# Substitutions in a minibinder against a NadR/Ttd14 AAA domain protein

The target was a NadR/Ttd14 AAA domain-containing protein from Myroides.

Target sequence: MKPYYIFTGGPGSGKSTVLQALARLVYPTVPEVGRAIIQQQMQTEGDALPWLNKQRFFEAMFNQSILDYQSQTSETPLFFDRGLLDSIGYARLEHLEIQPNQLYIAKQMLYASPVFIFPPWEAIYTNDKERKQDFALAIQTYEAMHETYKEFGYQLVEVPCTAIEERVEFILEYLHLKP

Starting binder: MSDEDEEEFEEALEKSARRLRKRARELKRRVKRTGHVSDEELDDADMFFDQFIRLFAKSGTKSKRARRLARKLFEALFEAQEAMRRVRRREASR

This is the structural model for those sequences.
Amino acid sequence: MKPYYIFTGGPGSGKSTVLQALARLVYPTVPEVGRAIIQQQMQTEGDALPWLNKQRFFEAMFNQSILDYQSQTSETPLFFDRGLLDSIGYARLEHLEIQPNQLYIAKQMLYASPVFIFPPWEAIYTNDKERKQDFALAIQTYEAMHETYKEFGYQLVEVPCTAIEERVEFILEYLHLKP
Amino acid sequence: MSDEDEEEFEEALEKSARRLRKRARELKRRVKRTGHVSDEELDDADMFFDQFIRLFAKSGTKSKRARRLARKLFEALFEAQEAMRRVRRREASR
């Protein structure tokens, strides 16, 4: 089994902070695909953007996730900032078309269990009305990712909403990677 | 949607985009000035990108004006993220 561990969840969860802390501890990481696709599309005046063509944005994320997975040769723990199934979760959340062959591919490209899921922090979102709406959307994203990974047979492990060092220790201890 | 409704929507979009762009530029300046990237600043950068995506994903218009606003905002967010990367590299090399 490949030691490819997924970090997933909604925005505002501290996921990126934890991934950067792991990178400082010299664990390899694979970045999420969405921002890179947005950058590429904007630079080339493409339309595979969430505000122009959500279906093509999903397709781009799905295809890039396959390429990123296939390019890895790591025999040590490798942490993914989202995975292929995050693109499926996005498509479900946005009510997009998912082809049967895409679901078949998703079942064949195996990540490790556990999948670490990061809940949104209410304290980050409670300052004003706009942030309260963002919190509701963050919960929707979190739930879509949780349901998607569970449906594909992964064990999800919720990362505690604690200080960054404690979150890193939780993950490493869970995986038996602490000295 | 009437012409008046469309103009009002695009004015609100521009106002929100300019506000978010200002916050991204402030983040960039603060990180460069302090030479340090806090956990709160990392979370802010993620939230700013998410807000950017949602702001334009909700847009009912795909006009040239909306596309230019999105490009300007994306550039500001990207520059802040790059500034943060440079500072963190210097922190790691100390």
């Amino acid at each position: 089994m490949k030691p490819y561990y997924i970090f997933t969840g909604g925005p505002g969860s501290g996921k990126s902070t934890v991934l950067q802390a792991l990178a400082r501890l010299v664990y390899p990481t694979v970045p999420e695909v969405g921002r890179a696709i947005i950058q590429q599309q904007m630079q080339t005046e493409g339309d595979a953007l969430p505000w122009l063509n959500k279906q093509r944005f999903f397709e781009a994320m799905f295809n890039q996730s396959i390429l990123d997975y296939q390019s890895q040769t790591s025999e040590t723990p490798l942490f993914f900032d989202r995975g292929l199934l995050d693109s499926i979760g996005y498509a479900r959340l946005e009510h997009l078309e998912i082809q049967p062959n895409q679901l078949y591919i998703a079942k064949q490209m195996l990540y490790a269990s556990p999948v670490f899921i990061f809940p949104p922090w209410e304290a980050i979102y409670t300052n004003d009305k706009e942030r309260k709406q963002d919190f509701a959307l963050a919960i929707q994203t979190y739930e879509a990712m949780h349901e998607t990974y569970k449906e594909f047979g992964y064990q999800l492990v919720e990362v505690p909403c604690t200080a960054i060092e404690e979150r890193v220790e939780f993950i490493l201890e869970y995986l038996h990677l602490k000295p | 949607m009437s012409d008046e409704d469309e103009e009002e929507f695009e004015e609100a979009l521009e106002k929100s985009a300019r506000r978010l762009r200002k916050r991204a530029r402030e983040l960039k300046r603060r990180v460069k000035r302090t030479g340090h990237v806090s956990d709160e600043e990392l979370d802010d950068a993620d939230m700013f990108f998410d807000q950017f995506i949602r702001l334009f994903a909700k847009s009912g218009t795909k006009s040239k004006r909306a596309r230019r606003l999105a490009r300007k905002l994306f550039e500001a967010l990207f520059e802040a993220q790059e500034a943060m990367r440079r500072v963190r590299r210097r922190e790691a090399s100390r």

All the structures and effects we will look at were predicted by computer, and none was measured.

## Along the binder's second helix

Incorporating D46N and F56H, our first mutant, left predicted affinity about unchanged. The binder's Asp46 had formed a hydrogen bond with target Ser16 and a salt bridge with target Arg35. Asparagine gave up both but hydrogen-bonded to Arg35, which may have compensated. Histidine at 56, another flat ring, lay against target Trp51 as phenylalanine had.

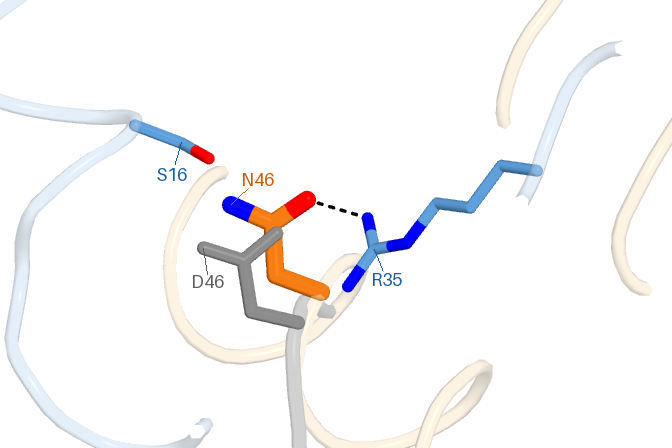
D46N beside target Ser16 and Arg35, with the old side chain gray, the new one orange and the target's residues blue. Each close-up shows one of several predicted models, with close polar atoms joined by dashes; the text follows the consensus of the predictions, so the two can differ.

When we introduced D43N and F78Y, what we saw was steady predicted binding. Position 43 exchanged a hydrogen bond to target Thr17 for one to the backbone of target Gly14, and tyrosine at 78 kept the contact with target Gln39. Binder Asp44 also gained a salt bridge with target Arg131, yet the starting design remained the running best.

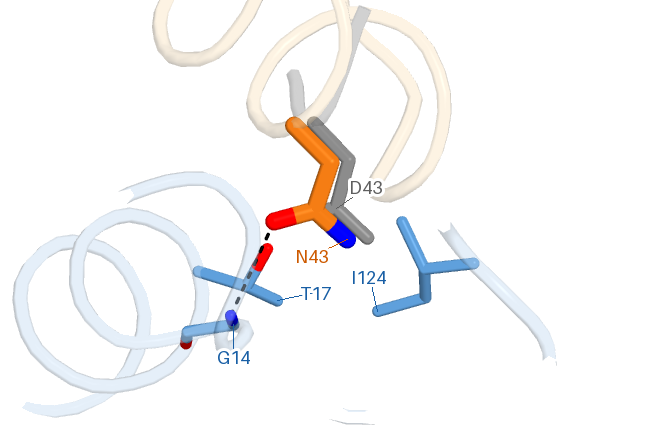
D43N with target Gly14, Thr17 and Ile124.

D50S with R54Y seemed not to matter for modelled binding. Serine still sat against target Pro11, and tyrosine took over arginine's contact with target Leu137. Both were packing contacts, which presumably did not need the charges we had removed.

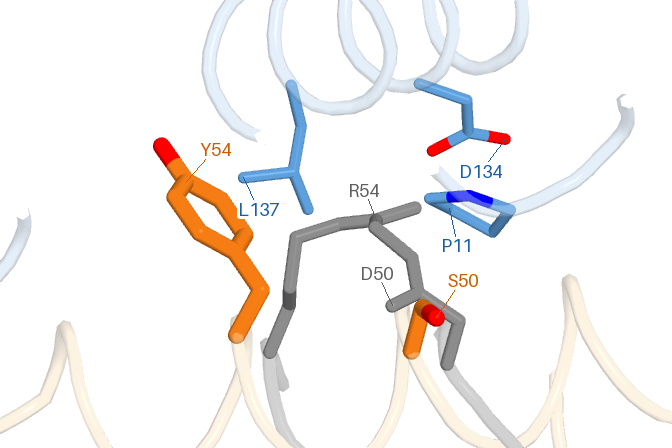
D50S and R54Y with target Pro11, Asp134 and Leu137.

Incorporating D43E and T61V boosted predicted affinity. Glutamate, one carbon longer than aspartate, let go of target Thr17 and settled against target Gly14 and Ile124. In the binder's loop, Thr61 had made no lasting contact, while valine just grazed target Trp51. The extra reach at 43 was a plausible cause, although the substitutions were not tested apart. Both were carried forward in the new running best.

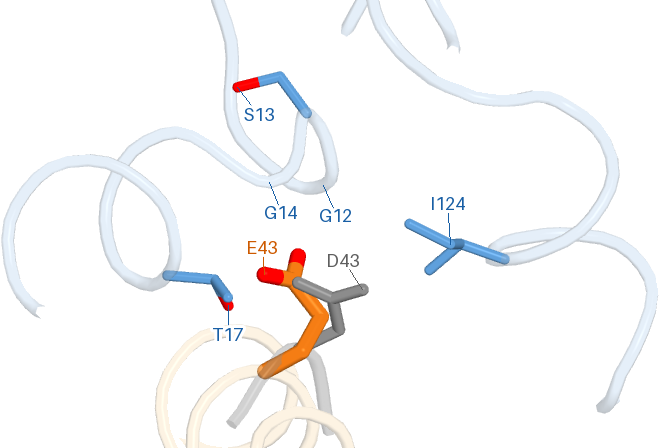
D43E with target Gly12, Ser13, Gly14, Thr17 and Ile124.

## Around the target's Arg35, Met42 and Trp51

With R23S and F52L, the model showed steady binding. Serine removed a positive charge from beside target Arg131, while leucine lost the contact that binder Phe52 had made with target Trp51. Elsewhere, binder Phe74 traded target Gln39 for Trp51, and binder Arg19 lost its salt bridge with target Glu130. The gains and losses may have cancelled.

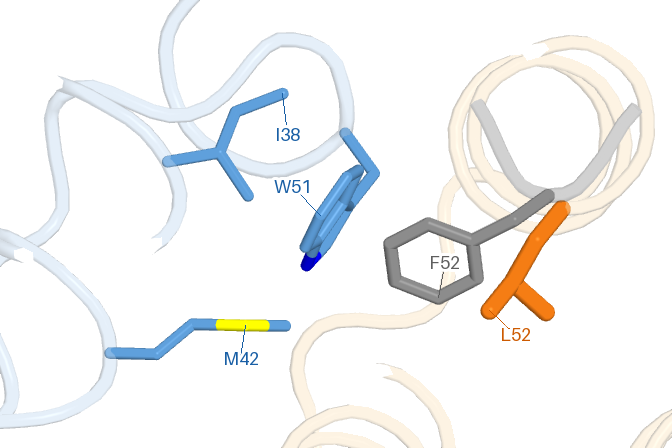
F52L with target Ile38, Met42 and Trp51.

Q51F with F74M appeared to make little difference to predicted binding. Binder Gln51 had only brushed target Arg131 and Asp134, and phenylalanine found no regular partner. Binder Phe74 had spanned target Ile38, Gln39 and Met42, of which methionine kept only Met42. A new contact between binder Phe78 and target Arg35 perhaps made up for that.

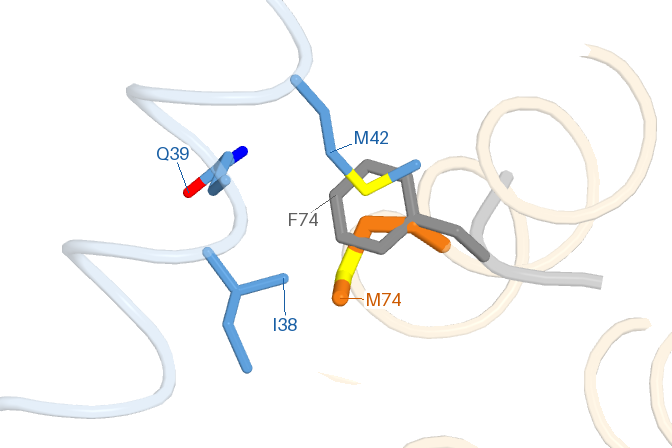
F74M with target Ile38, Gln39 and Met42.

Incorporating L42M and F49Y did not appreciably alter predicted affinity. The flexible methionine kept leucine's contact with target Gln20 and exchanged target Thr17 for Ser16. Tyrosine at 49 stayed against target Arg35 but lost target Ile38. An aromatic ring is a good neighbour for arginine, and this substitution preserved one.

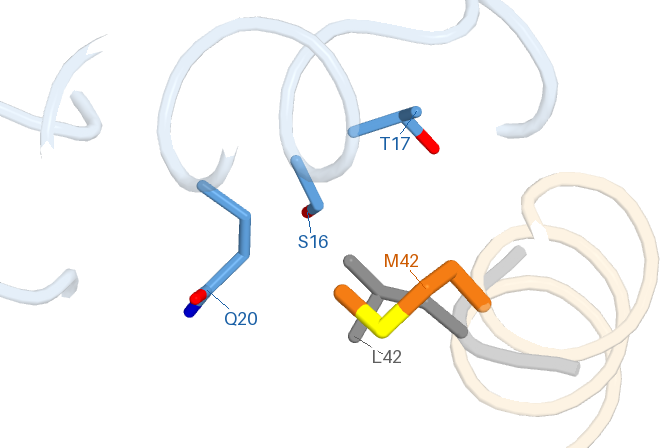
L42M with target Ser16, Thr17 and Gln20.

When we introduced R23K and F74Y, computed binding held level. Binder Arg23 had been close to the similarly charged target Arg131, whereas lysine formed a salt bridge with target Asp128. Tyrosine at 74 retained target Gln39 and Met42 but lost Ile38. An attractive new charge pair was not enough to displace the running best.

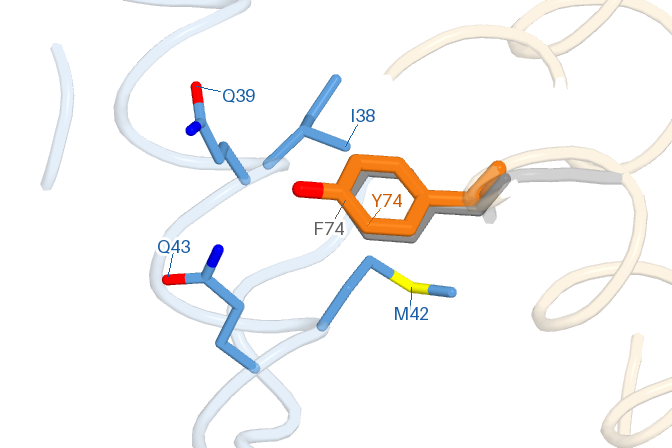
F74Y with target Ile38, Gln39, Met42 and Gln43.

F49K with E91I seemed to hurt predicted binding severely. The binder could no longer be placed reliably, so we had no new contacts to read. Binder Phe49 had rested against target Arg35 and Ile38, and binder Glu91 had formed a salt bridge with target Arg24. Lysine would replace a hydrophobic ring with a positive charge beside an arginine, a likely problem, but the loss of the acid at 91 could also have contributed.

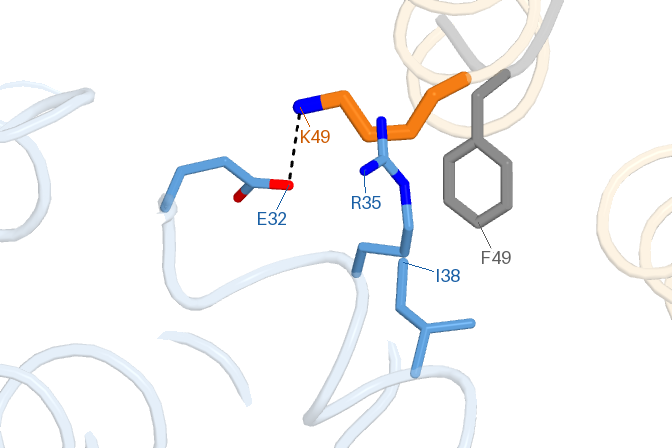
F49K with target Glu32, Arg35 and Ile38.

## Binder positions 47 to 54 and the third helix

Incorporating S16A and M47E left expected affinity much as it was. Alanine gave up a faint contact with target Glu130. Glutamate lost methionine's contacts with target Ile124 and Tyr125, a surface better suited to a nonpolar side chain. Other contacts rearranged, perhaps offsetting this: binder Arg19 parted from Glu130, while binder Lys58 formed a salt bridge with target Asp134.

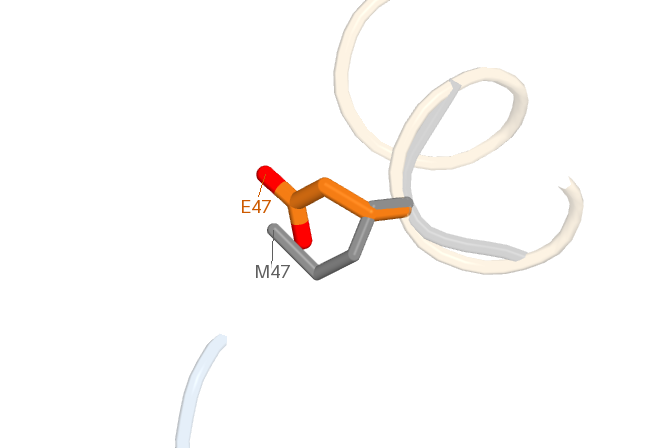
M47E, with the old binder laid onto the new pose and no target residue close enough to be drawn.

When we introduced Q51A and F74K, we saw far looser predicted binding, and the model found no dependable arrangement of the complex. Binder Gln51 had been marginal, and replacing it with phenylalanine had been tolerated. Suspicion therefore fell on the lysine, which would bring a charge against the nonpolar target Ile38 and Met42, though this pair could not prove it.

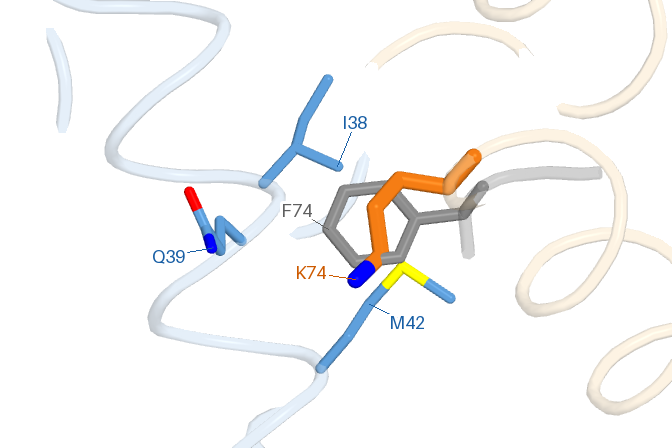
F74K with target Ile38, Gln39 and Met42.

D50E with E91M seemed neutral for modelled binding. Glutamate at 50 stayed against target Pro11 but lacked the salt bridge that aspartate made with target Arg35 in the running best. Methionine at 91 gave up the bridge to target Arg24. That bridge thus looked dispensable, which strengthened the case against lysine in the earlier F49K and E91I mutant.

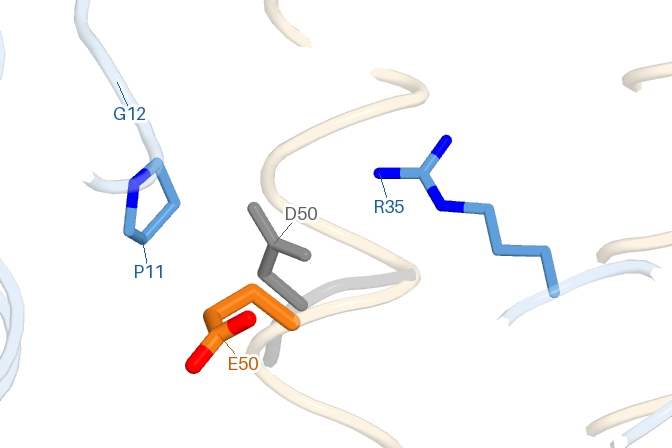
D50E with target Pro11, Gly12 and Arg35.

Incorporating F56M and F74Y had no clear effect on predicted affinity. Methionine preserved the contact with target Trp51, as histidine had, suggesting that several sizeable side chains could serve at 56. Tyrosine at 74 again touched target Gln39 and Met42 without Ile38.

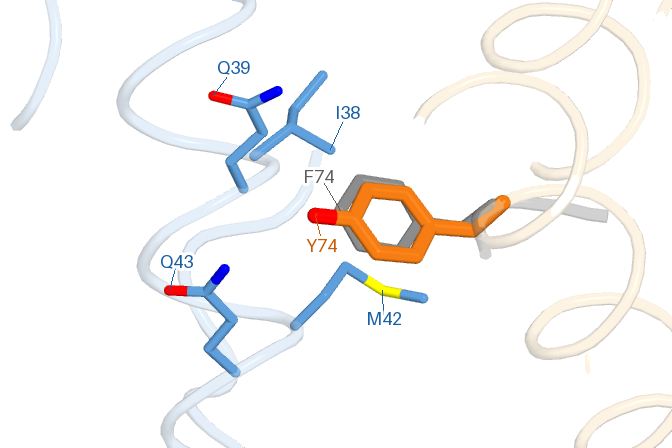
F74Y with target Ile38, Gln39, Met42 and Gln43.

With S16E and R54D, what we saw was looser predicted binding. Binder Arg54 had lain against target Asp134 and Leu137. Aspartate kept the Leu137 contact but put a negative charge next to Asp134. Since neutral tyrosine had been tolerated at 54, repulsion was a likelier explanation than the loss of arginine. Glutamate at 16 made no lasting contact, but we could not rule it out, since the serine there had brushed target Glu130.

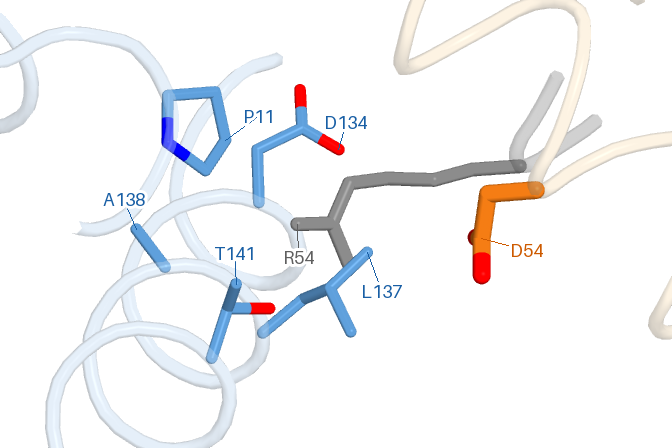
R54D with target Pro11, Asp134, Leu137, Ala138 and Thr141.

M47V with F74T appeared not to move computed binding. The short valine lost target Ile124 and Tyr125 and only skimmed target Gly12 and Arg131. Threonine at 74 held on to target Met42 alone, but binder Phe78 picked up target Ile38. A neighbouring ring may have covered for the smaller side chain.

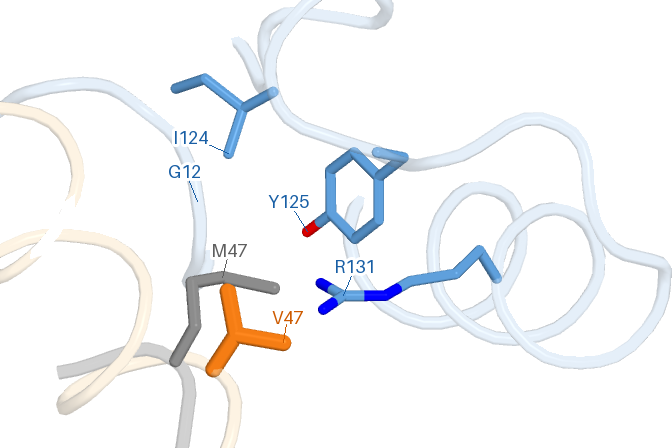
M47V with target Gly12, Ile124, Tyr125 and Arg131.

Incorporating F74Q and E91D kept predicted affinity about the same. Glutamine retained only target Met42, and the shorter acid at 91 no longer paired with target Arg24. The contacts did not explain why these losses cost so little. Position 74 had now accepted polar, uncharged side chains, consistent with charge having been the trouble with lysine.

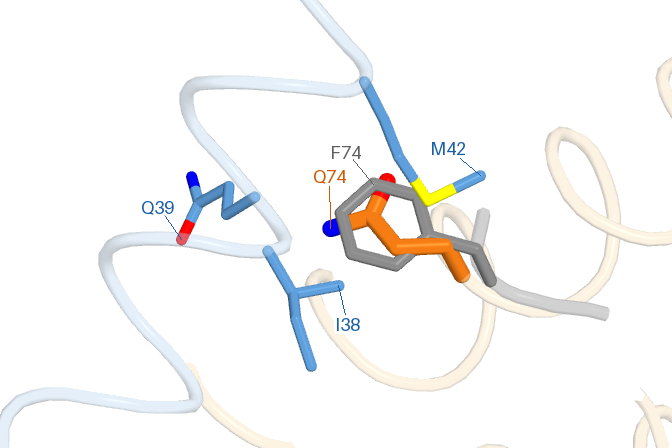
F74Q with target Ile38, Gln39 and Met42.

When we introduced M47L and A92L, the model showed tighter binding. Leucine at 47 kept target Ile124 and Tyr125 and added target Pro11, Gly12 and Arg131. Branching farther from the backbone than valine, it seemed to fill this site more fully. Leucine at 92 reached target Arg24, where alanine had had no steady partner.

Binder Glu43 also gained a hydrogen bond to the backbone of target Ser13, and binder Phe52 met target Met42, although binder Leu42 lost target Gln20. We could not divide the credit between the leucines, and both went forward in the new running best.

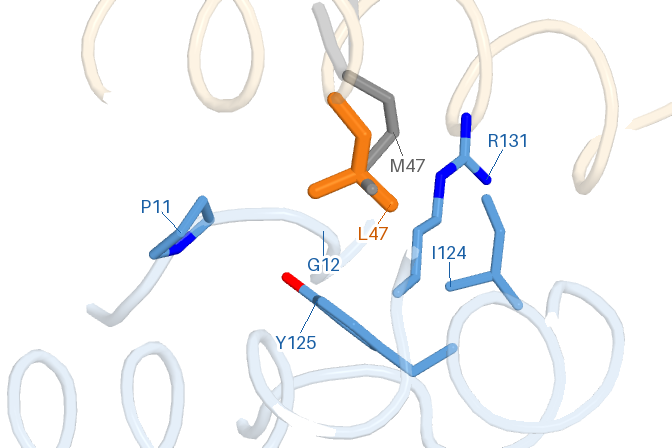
M47L with target Pro11, Gly12, Ile124, Tyr125 and Arg131.

A12E with F74Y seemed to hurt predicted binding. Position 12 made no regular contact with the target before or after. Tyrosine kept target Ile38, Gln39 and Met42 but lost the contact with target Arg35 that Phe74 had in this running best. Binder Phe52 also left target Met42, while binder Gln51 gained a hydrogen bond to target Asp134. F74Y had been tolerated twice on the previous background, so the cause could have been the new context or A12E, and the contacts did not settle which.

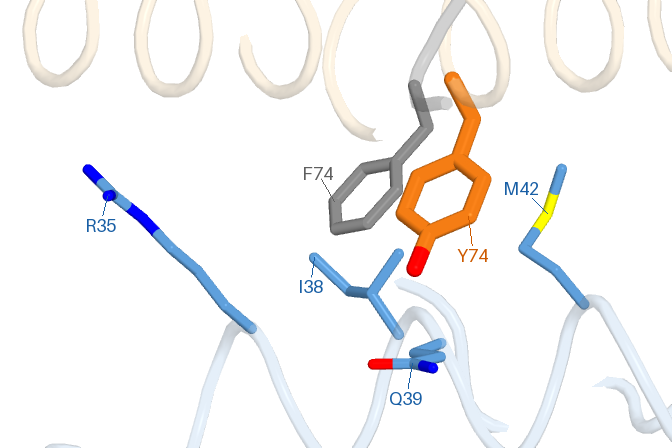
F74Y with target Arg35, Ile38, Gln39 and Met42.

## What the target asks of a binder

The best design overall carried D43E, M47L, T61V and A92L. Its modelled interface was confident, and its predicted binding was far better than that of the starting design.

Final binder: MSDEDEEEFEEALEKSARRLRKRARELKRRVKRTGHVSDEELEDADLFFDQFIRLFAKSGVKSKRARRLARKLFEALFEAQEAMRRVRRRELSR

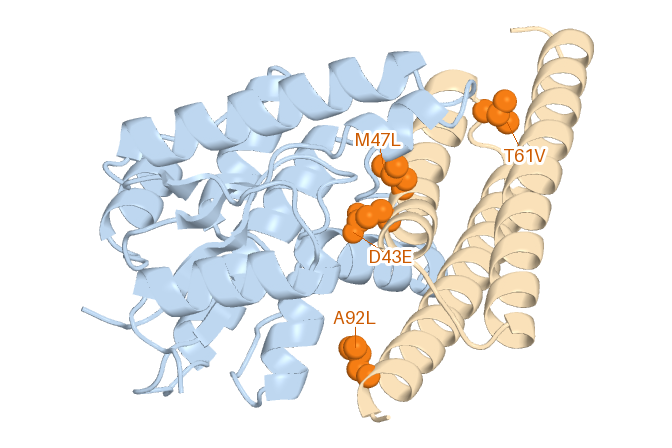
The whole final complex, with the target pale blue, the binder pale orange and the side chains that differ from the start as orange spheres.

The predictions favored a second helix fitted closely against the target's Pro11 to Gly14 loop and Ile124. That meant glutamate at binder position 43, long enough to touch Ile124 while hydrogen-bonding to the loop's backbone, and leucine at 47, nestled between the loop and target Tyr125. They arrived with valine at 61 and leucine at 92 respectively, so the support was for each pair.

A largely hydrophobic face, made of binder Phe49, Phe52, Ile53, Phe56 and Phe74, covered target Arg35, Ile38, Met42, Pro50 and Trp51. The predictions allowed various uncharged replacements here but favored none over the originals. Around this face and the loop site, the final model paired binder Asp44 with target Arg131, binder Asp46 with target Arg35, binder Arg54 with target Asp134, and binder Arg19 and Arg23 with target Glu130. Individual salt bridges often proved expendable.

Above all, the predictions favored avoiding misplaced charge. Lysine at 49 or 74 accompanied the largest losses, and aspartate at 54, beside target Asp134, accompanied a clear one. They also argued against combining A12E with F74Y in the final design.